# Mutating a nanobody against a PilZ domain-containing protein

A glutamate sits on a strand of the target, a PilZ domain-containing protein, bringing a negative charge into a neighborhood of hydrophobic and basic side chains. The binder is a nanobody, numbered sequentially rather than by an antibody scheme.

Target: MTTHDETVHGTGFISSTLSISGGSPLDGSATLFQLDGERFGEMHSLVELAISDQALEGRTAAPLSAGAAVSLGFEAPGTPARHGEVVKCDPCGEGWRIGIRLADAA

Starting nanobody: QVQLVESGGGLVQAGGSLRLSCAASRSTSTITIMGWYRQAPGKQRELVADINLNGITDYADSVKGRFTIARDNAKNTAYLQMNSLKPEDTAVYYCNADDLENLEEDLWGQGTQVTVSS

Predicted complex (target, then binder):
């Protein structure tokens, strides 16, 4: 497939638009909202995004807890909100590289 | 399984240059960020430079203006050009990468010695 490999895969509504091996960059930022724990309600901006059907990676200024349940809204047009779980949080420059396992859309 | 294959390094006099390479064993777009960390004897491993899939770079303050990171996305290969090398740059340099399809896996190269003599 020589086109559409940068197309964002979202929830089931958008799931069939383009396939390549692995994920692709996603323009713009995401807003992460924490859904559980002592940090419930915290909002964080994620930038430098890469996304697949099942995972999102980005960079944020503050660390997040592994295992946190989250909601994500995206600036990129046509990208529906997603739910997920934080599975990676590593120092990266002056911020943190965050990996999120995405749930299917409800 | 992705593996990182490192090359480059060696002994160079102060003021000299070296180029490190790091290739992911699978030529796919699933490798999101690639970069180098270094560790001198008795020191903690520290970030040197990284580059994401969009080509956005980050550098440690100690190397800004002297080192340049680049990547060739078609080959899933990153390059670190190290200019104006100082004895303080002597360390083992380790390539690091993330695989979006398996974010929990730590991908590290075996390390490449860089020695800068005065």
């Amino acid at each position: 497939m020589t086109t559409h490999d940068e197309t964002v895969h979202g929830t089931g509504f958008i799931s069939s638009t383009l396939s390549i091996s692995g994920g692709s960059p996603l323009d713009g930022s995401a807003t992460l909202f924490q859904l559980d724990g002592e940090r419930f309600g915290e909002m964080h901006s994620l930038v430098e995004l890469a996304i697949s059907d099942q995972a999102l990676e980005g960079r944020t200024a503050a660390p997040l807890s592994a295992g946190a349940a989250v909601s994500l809204g995206f600036e990129a047009p046509g990208t529906p909100a997603r739910h997920g779980e934080v599975v990676k949080c590593d120092p990266c420059g002056e911020g943190w590289r965050i990996g999120i396992r995405l749930a299917d859309a409800a | 399984q992705v593996q990182l294959v490192e090359s480059g390094g060696g002994l160079v006099q102060a003021g000299g240059s070296l180029r490190l390479s790091c290739a992911a064993s699978r030529s796919t777009s699933t490798i999101t960020i690639m970069g180098w960390y270094r560790q001198a004897p008795g020191k903690q491993r520290e970030l040197v430079a990284d580059i994401n899939l969009n080509g956005i770079t980050d550098y440690a303050d100690s190397v800004k203006g002297r080192f340049t990171i680049a990547r060739d996305n078609a080959k899933n290969t990153a390059y670190l050009q190290m200019n104006s090398l100082k004895p303080e740059d002597t360390a083992v340099y380790y390539c690091n990468a993330d695989d979006l399809e398996n974010l929990e896996e730590d991908l590290w190269g075996q390390g490449t010695q860089v020695t800068v003599s005065s």

All structures and binding outcomes here are computed, and none has been checked by experiment. Mutations are always in the binder, and each mutant is built from and compared with the running best. The first running best is the starting design, which has no reliable placement on the target.

## S29Y and L100F

Problem: Neither S29 in CDR1 nor L100 in CDR3 has dependable contacts. What do aromatic rings do here?

Solution: Predicted affinity is lower. The mutant also lacks a reliable placement, so contacts offer no explanation.

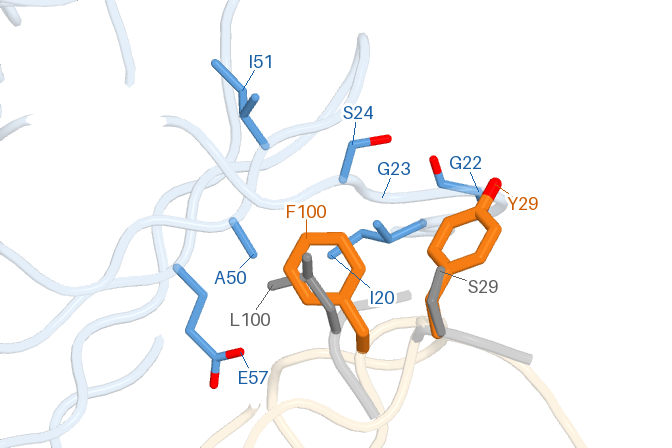
L100F and S29Y near target G23, A50 and E57, with old side chains gray, new ones orange and target residues blue. In every panel, a dashed line is a polar contact in that particular model; the discussion ignores those that don't recur across predictions.

## T30N, I33G, N96D and L103S

Problem: These CDR1 and CDR3 positions have no established partners. How do smaller or more polar residues fare?

Solution: They lower predicted affinity, and the binding mode stays uncertain.

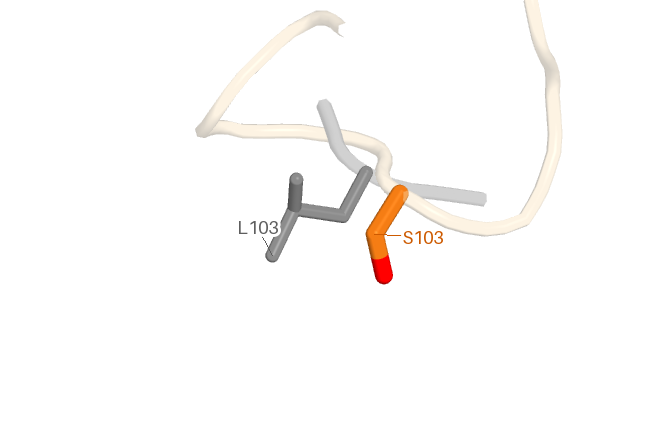
L103S, with no target residue close enough to draw.

## L53Y and N96D

Problem: L53 in CDR2 and N96 in CDR3 have no known contacts. What follows from adding a ring and an acid?

Solution: Predicted affinity falls, with no trustworthy interface to show why.

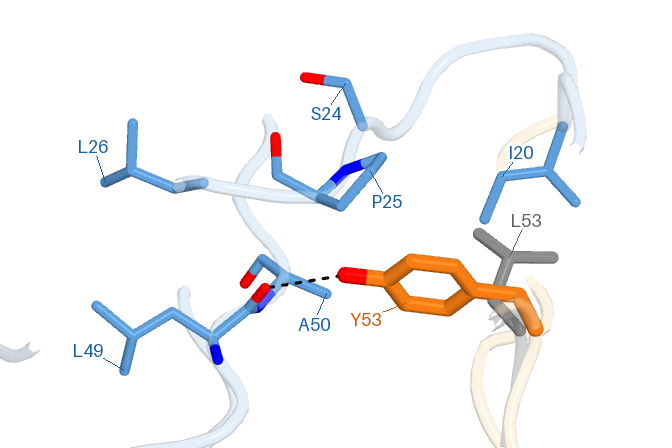
L53Y near target P25, L26 and L49.

## T32I and N96F

Problem: T32 in CDR1 and N96 are polar, with no defined partners. What if both become hydrophobic?

Solution: Again predicted affinity is lower. Neither design has a settled position, so the cause is unclear.

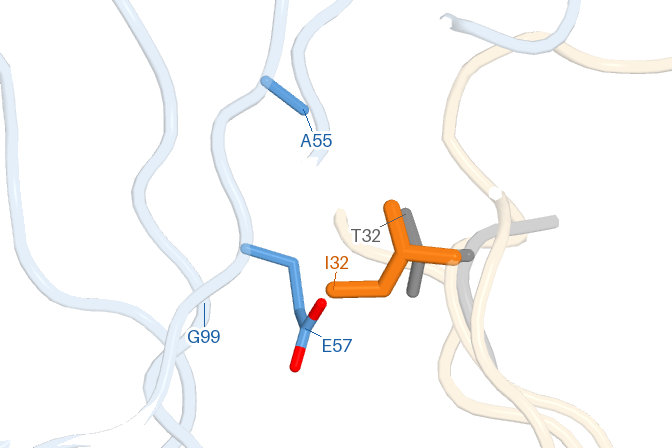
T32I near target A55, E57 and G99.

## I33W and N54Q

Problem: I33 in CDR1 and N54 in CDR2 have no dependable contacts. What happens when both grow?

Solution: Predicted affinity is much higher, and this mutant, which docks convincingly, becomes the running best. W33 lies against target E57, C92 and R97 and hydrogen-bonds to E57. Q54 touches target P25 and E48 and hydrogen-bonds to the L49 backbone. A broad ring and a longer amide may anchor the two loops, though their contributions cannot be separated.

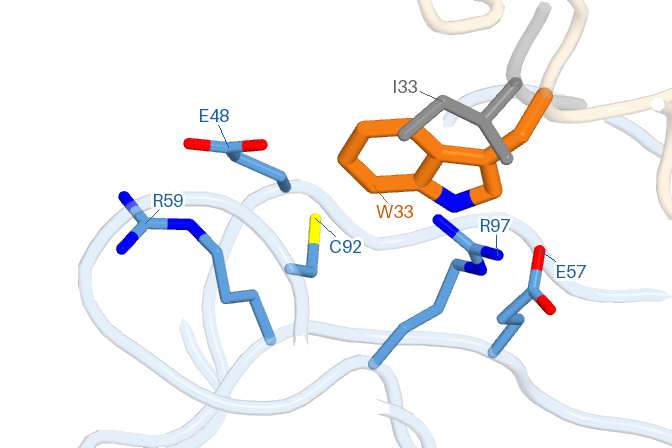
I33W near target E57, C92 and R97.

## D98L and L100W

Problem: In CDR3, D98 forms salt bridges with target K88 and R97, close to the like-charged E57. L100 rests on target A50, I51, A55 and L56. What does a more hydrophobic loop do?

Solution: Predicted affinity drops sharply, and the docking becomes unreliable. Leucine cannot form salt bridges, and tryptophan may crowd the hydrophobic patch.

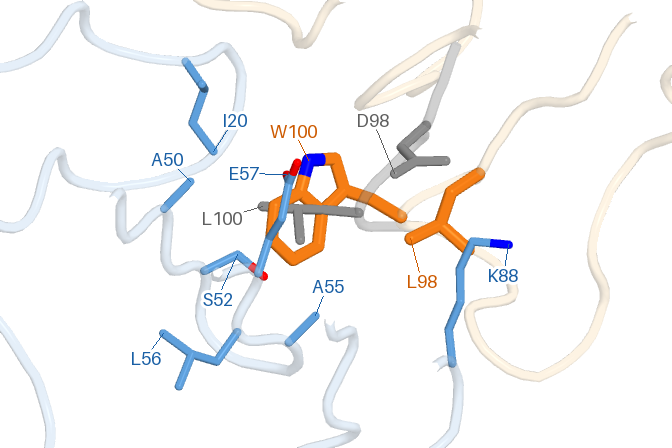
L100W and D98L near target A55, E57 and K88.

## W33D and L100S

Problem: W33 covers target E57, C92 and R97, while L100 covers the patch around A50. Can small polar residues stand in?

Solution: Predicted affinity is far lower, with no dependable placement. Both mutations remove nonpolar surface, and D33 might also repel target E57.

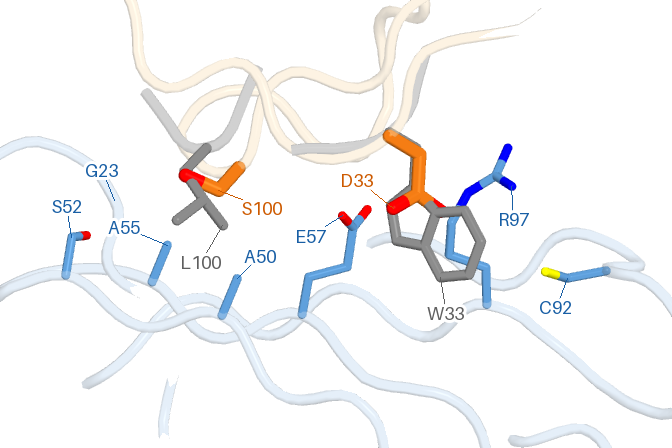
L100S and W33D near target A50, E57 and R97.

## T32V and I56V

Problem: T32 touches target A50 and hydrogen-bonds to E57, while I56 in CDR2 touches E48. How does valine do at both?

Solution: Predicted affinity rises greatly, and both valines join the running best. V32 lies against target A50 and E57, and V56 still meets E48. Binder L47 gains contact with target C92, binder L53 with A50, and Q54 bonds to the L26 backbone, while W33 loses E57 and C92. Hydrogen bonds to E57 thus seem dispensable, and the gain may reflect a better overall fit.

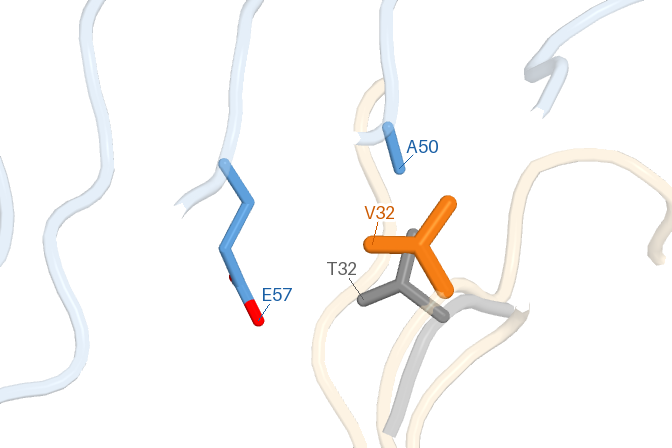
T32V beside target A50 and E57.

## Q54S and L100F

Problem: Q54 touches target P25 and E48 and bonds to the L26 and L49 backbones. L100 sits on its hydrophobic patch. What comes of shortening one and enlarging the other?

Solution: The result is much lower predicted affinity and an uncertain binding mode. Serine probably cannot reach those backbones, and a rigid ring may fit worse than leucine.

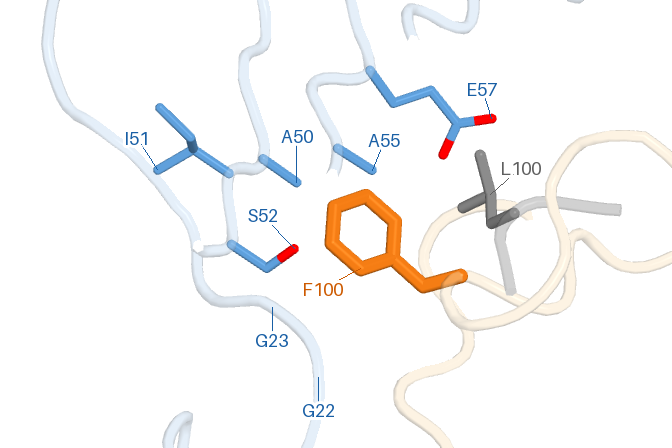
L100F near target A50, I51 and A55.

## N52F, Q54M, V56K and L100V

Problem: In CDR2, N52 hydrogen-bonds to target E48, which Q54 and V56 also touch. L100 lies on the patch around A50. What if all four change?

Solution: Predicted affinity falls steeply, and no clear placement remains. Losing both amides may cost more than a lysine near E48 could repay, and V100 may be too short.

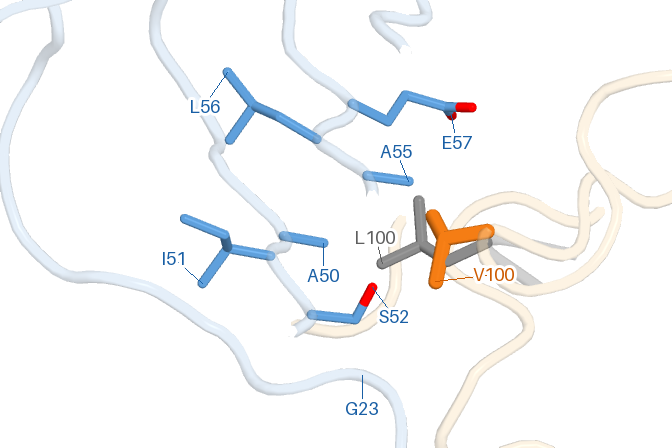
L100V near target A50, A55 and L56.

## T28A, S29A, D50H and N96Y

Problem: In CDR1, T28 has no lasting contact and S29 bonds to the target's G22 backbone. D50 in CDR2 grazes target R59 and C92, and N96 grazes R97. How do these peripheral mutations fare?

Solution: Predicted affinity is higher, and all four enter the running best. H50 rests on target C92, Y96 only brushes R97, and neither alanine holds a contact. Binder T30 now touches target G23 and bonds to its backbone, and W33 reaches R59. Binder L47 loses C92, and binder L53 loses S24 and P25. The new contacts may outweigh the lost ones, but no single mutation can be credited.

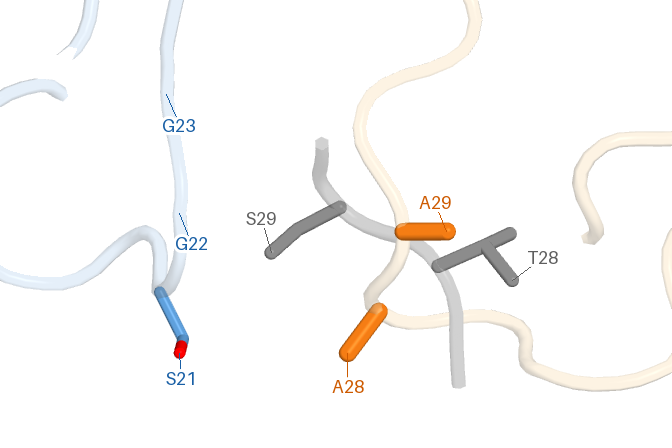
S29A and T28A near target S21, G22 and G23.

## V32Y and N52V

Problem: V32 sits against target A50 and E57, and N52 bonds to E48. What do tyrosine and valine do in their places?

Solution: Predicted affinity is much lower, and the docking is no longer credible. Tyrosine may be too bulky, and a valine side chain cannot hydrogen-bond.

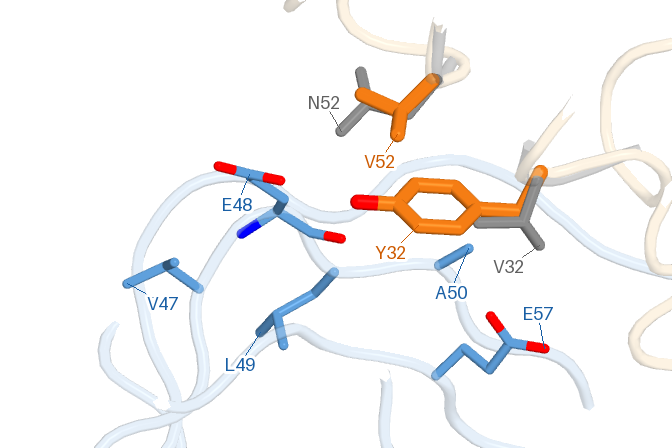
V32Y and N52V near target E48, A50 and E57.

## D58L and D98L

Problem: D58 in CDR2 pairs with target R59 and touches G93, while D98 pairs with K88 and R97. What if both become leucine?

Solution: A large fall in predicted affinity follows, with no settled placement. Lost salt bridges probably outweigh any relief from repulsion by target E57.

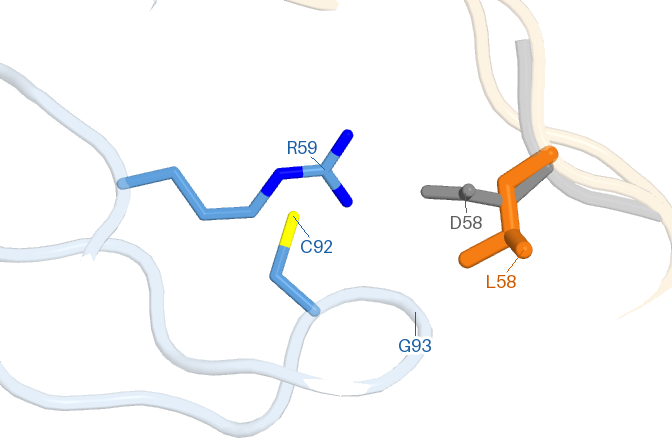
D58L near target R59, C92 and G93.

## V32R and Q54N

Problem: V32 touches target A50 and E57, while Q54 touches E48 and bonds to the L49 backbone. How do a long cation and a shorter amide compare?

Solution: Predicted affinity is far lower, and the interface is unresolved. Arginine could complement E57 but may lack room, and asparagine may fall short of L49.

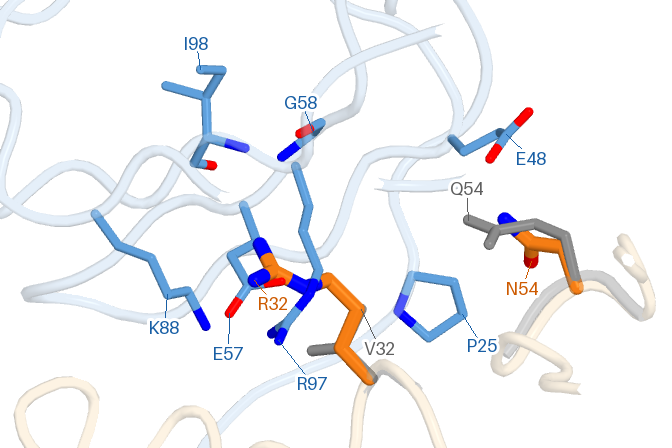
V32R and Q54N near target P25, E48 and E57.

## N52D and L103H

Problem: N52 bonds to target E48, and L103 in CDR3 lies across A55, E57, V87, G99 and I100. What does greater polarity bring?

Solution: It brings much lower predicted affinity and a doubtful placement. D52 would likely repel E48, and histidine may suit the largely nonpolar surface poorly.

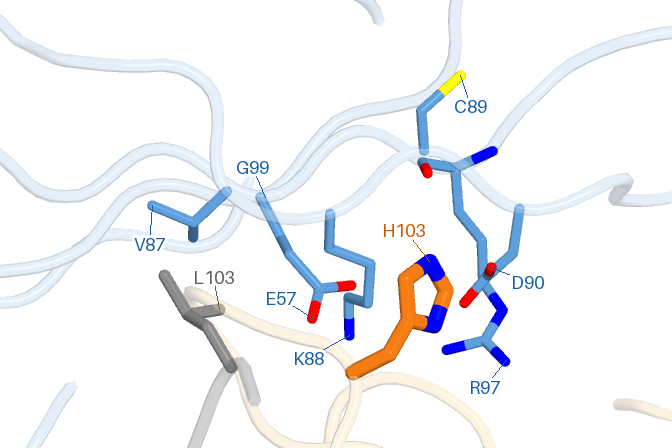
L103H near target E57, V87 and G99.

## T30Q, V32P, Y96F and E101D

Problem: T30 bonds to the target's G23 backbone, V32 touches A50 and E57, Y96 brushes R97, and E101 in CDR3 hydrogen-bonds to S52. What happens when these change together?

Solution: Predicted affinity drops greatly, although the mutant still docks. Q30, P32 and F96 keep their predecessors' contacts, but the shorter D101 loses target S52. Binder D98 packs less against R97 and L100 loses L56, while binder D106 gains a salt bridge to K88. These modest shifts do not fully explain the drop; proline might also strain CDR1.

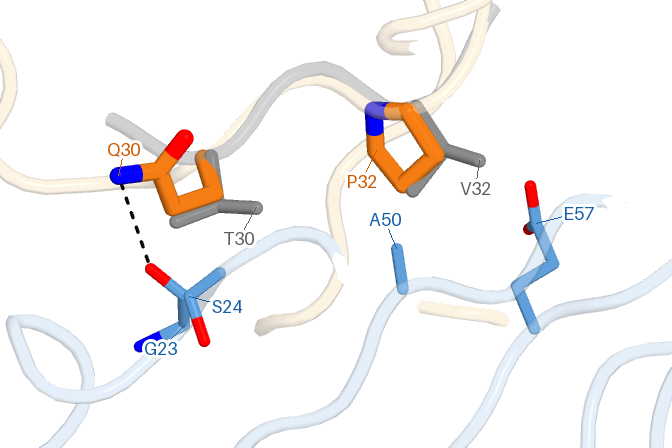
T30Q and V32P near target G23, A50 and E57.

## Q54R and D98K

Problem: Q54 touches target E48 and bonds to the L49 backbone, while D98 pairs with K88 and R97 near E57. What do positive charges do here?

Solution: Predicted affinity is much lower, with no reliable docking. K98 would likely face repulsion from K88 and R97, and R54 may not reproduce the amide's fit.

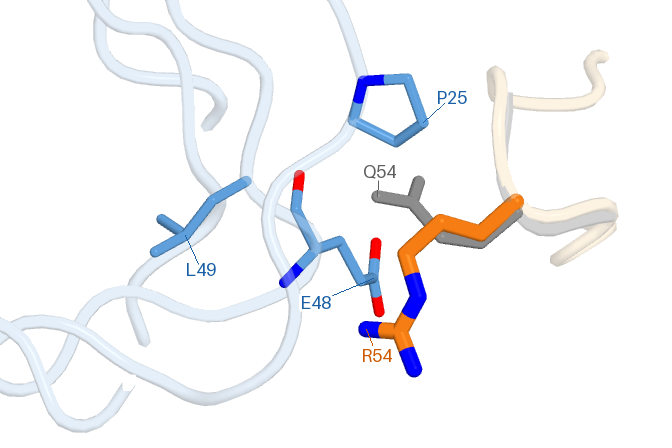
Q54R near target P25, E48 and L49.

## N52Q, V56D, L100Y and L103I

Problem: N52 and V56 meet target E48, while L100 and L103 cover the surface around A55 and E57. How does this reshaping fare?

Solution: Predicted affinity falls far, and the placement is uncertain. D56 may repel E48, and the other mutations could disturb a close fit.

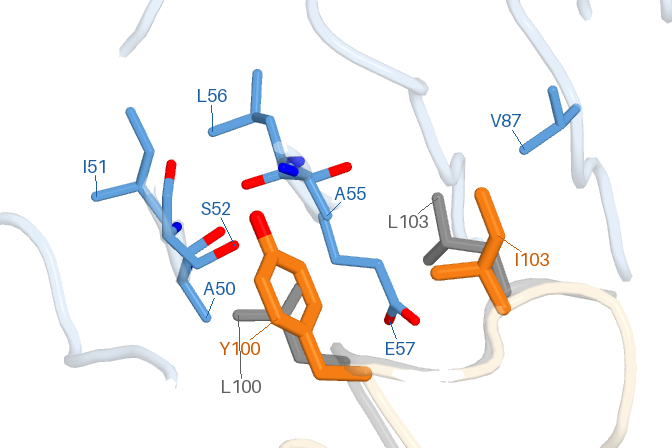
L100Y and L103I near target A50, A55 and V87.

## What this target wants

The best design overall carries T28A, S29A, T32V, I33W, D50H, N54Q, I56V and N96Y. Its predicted affinity is far higher than the start's, with a confidently modelled interface.

Final nanobody: QVQLVESGGGLVQAGGSLRLSCAASRSAATIVWMGWYRQAPGKQRELVAHINLQGVTDYADSVKGRFTIARDNAKNTAYLQMNSLKPEDTAVYYCYADDLENLEEDLWGQGTQVTVSS

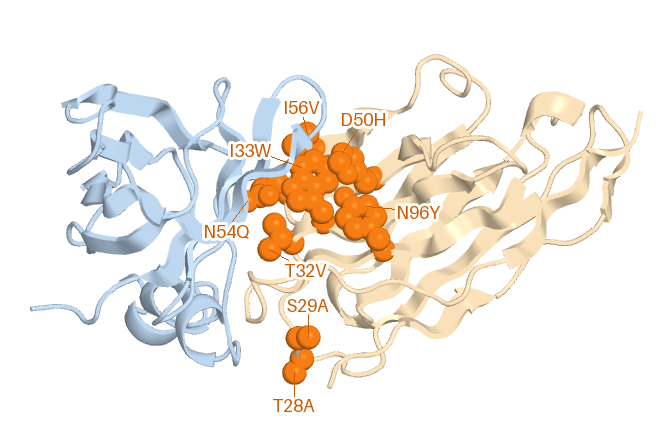
The final complex, with the target pale blue, the binder pale orange and the mutated side chains as orange spheres.

Since mutations always come in groups, preferences at single positions are inferences. The predictions favor a compact V32 against target A50 and E57, a broad W33 over R59, C92 and R97, and H50 beside C92. Leucines at binder positions 100 and 103 cover the largely hydrophobic surface around target A55.

Around target E48, the predictions favor neutral residues: the amides N52 and Q54, and a small V56. The target's basic residues take acidic partners, with binder D58 at R59, D98 at K88 and R97, E104 at R101 and D106 at R97. Binder T30 and E101 add hydrogen bonds to target G23 and S52.

The predictions disfavor bulky residues at binder position 32, replacing either CDR3 leucine, changing the amides at 52 and 54, putting acids near target E48, and removing or reversing the charge of binder D98.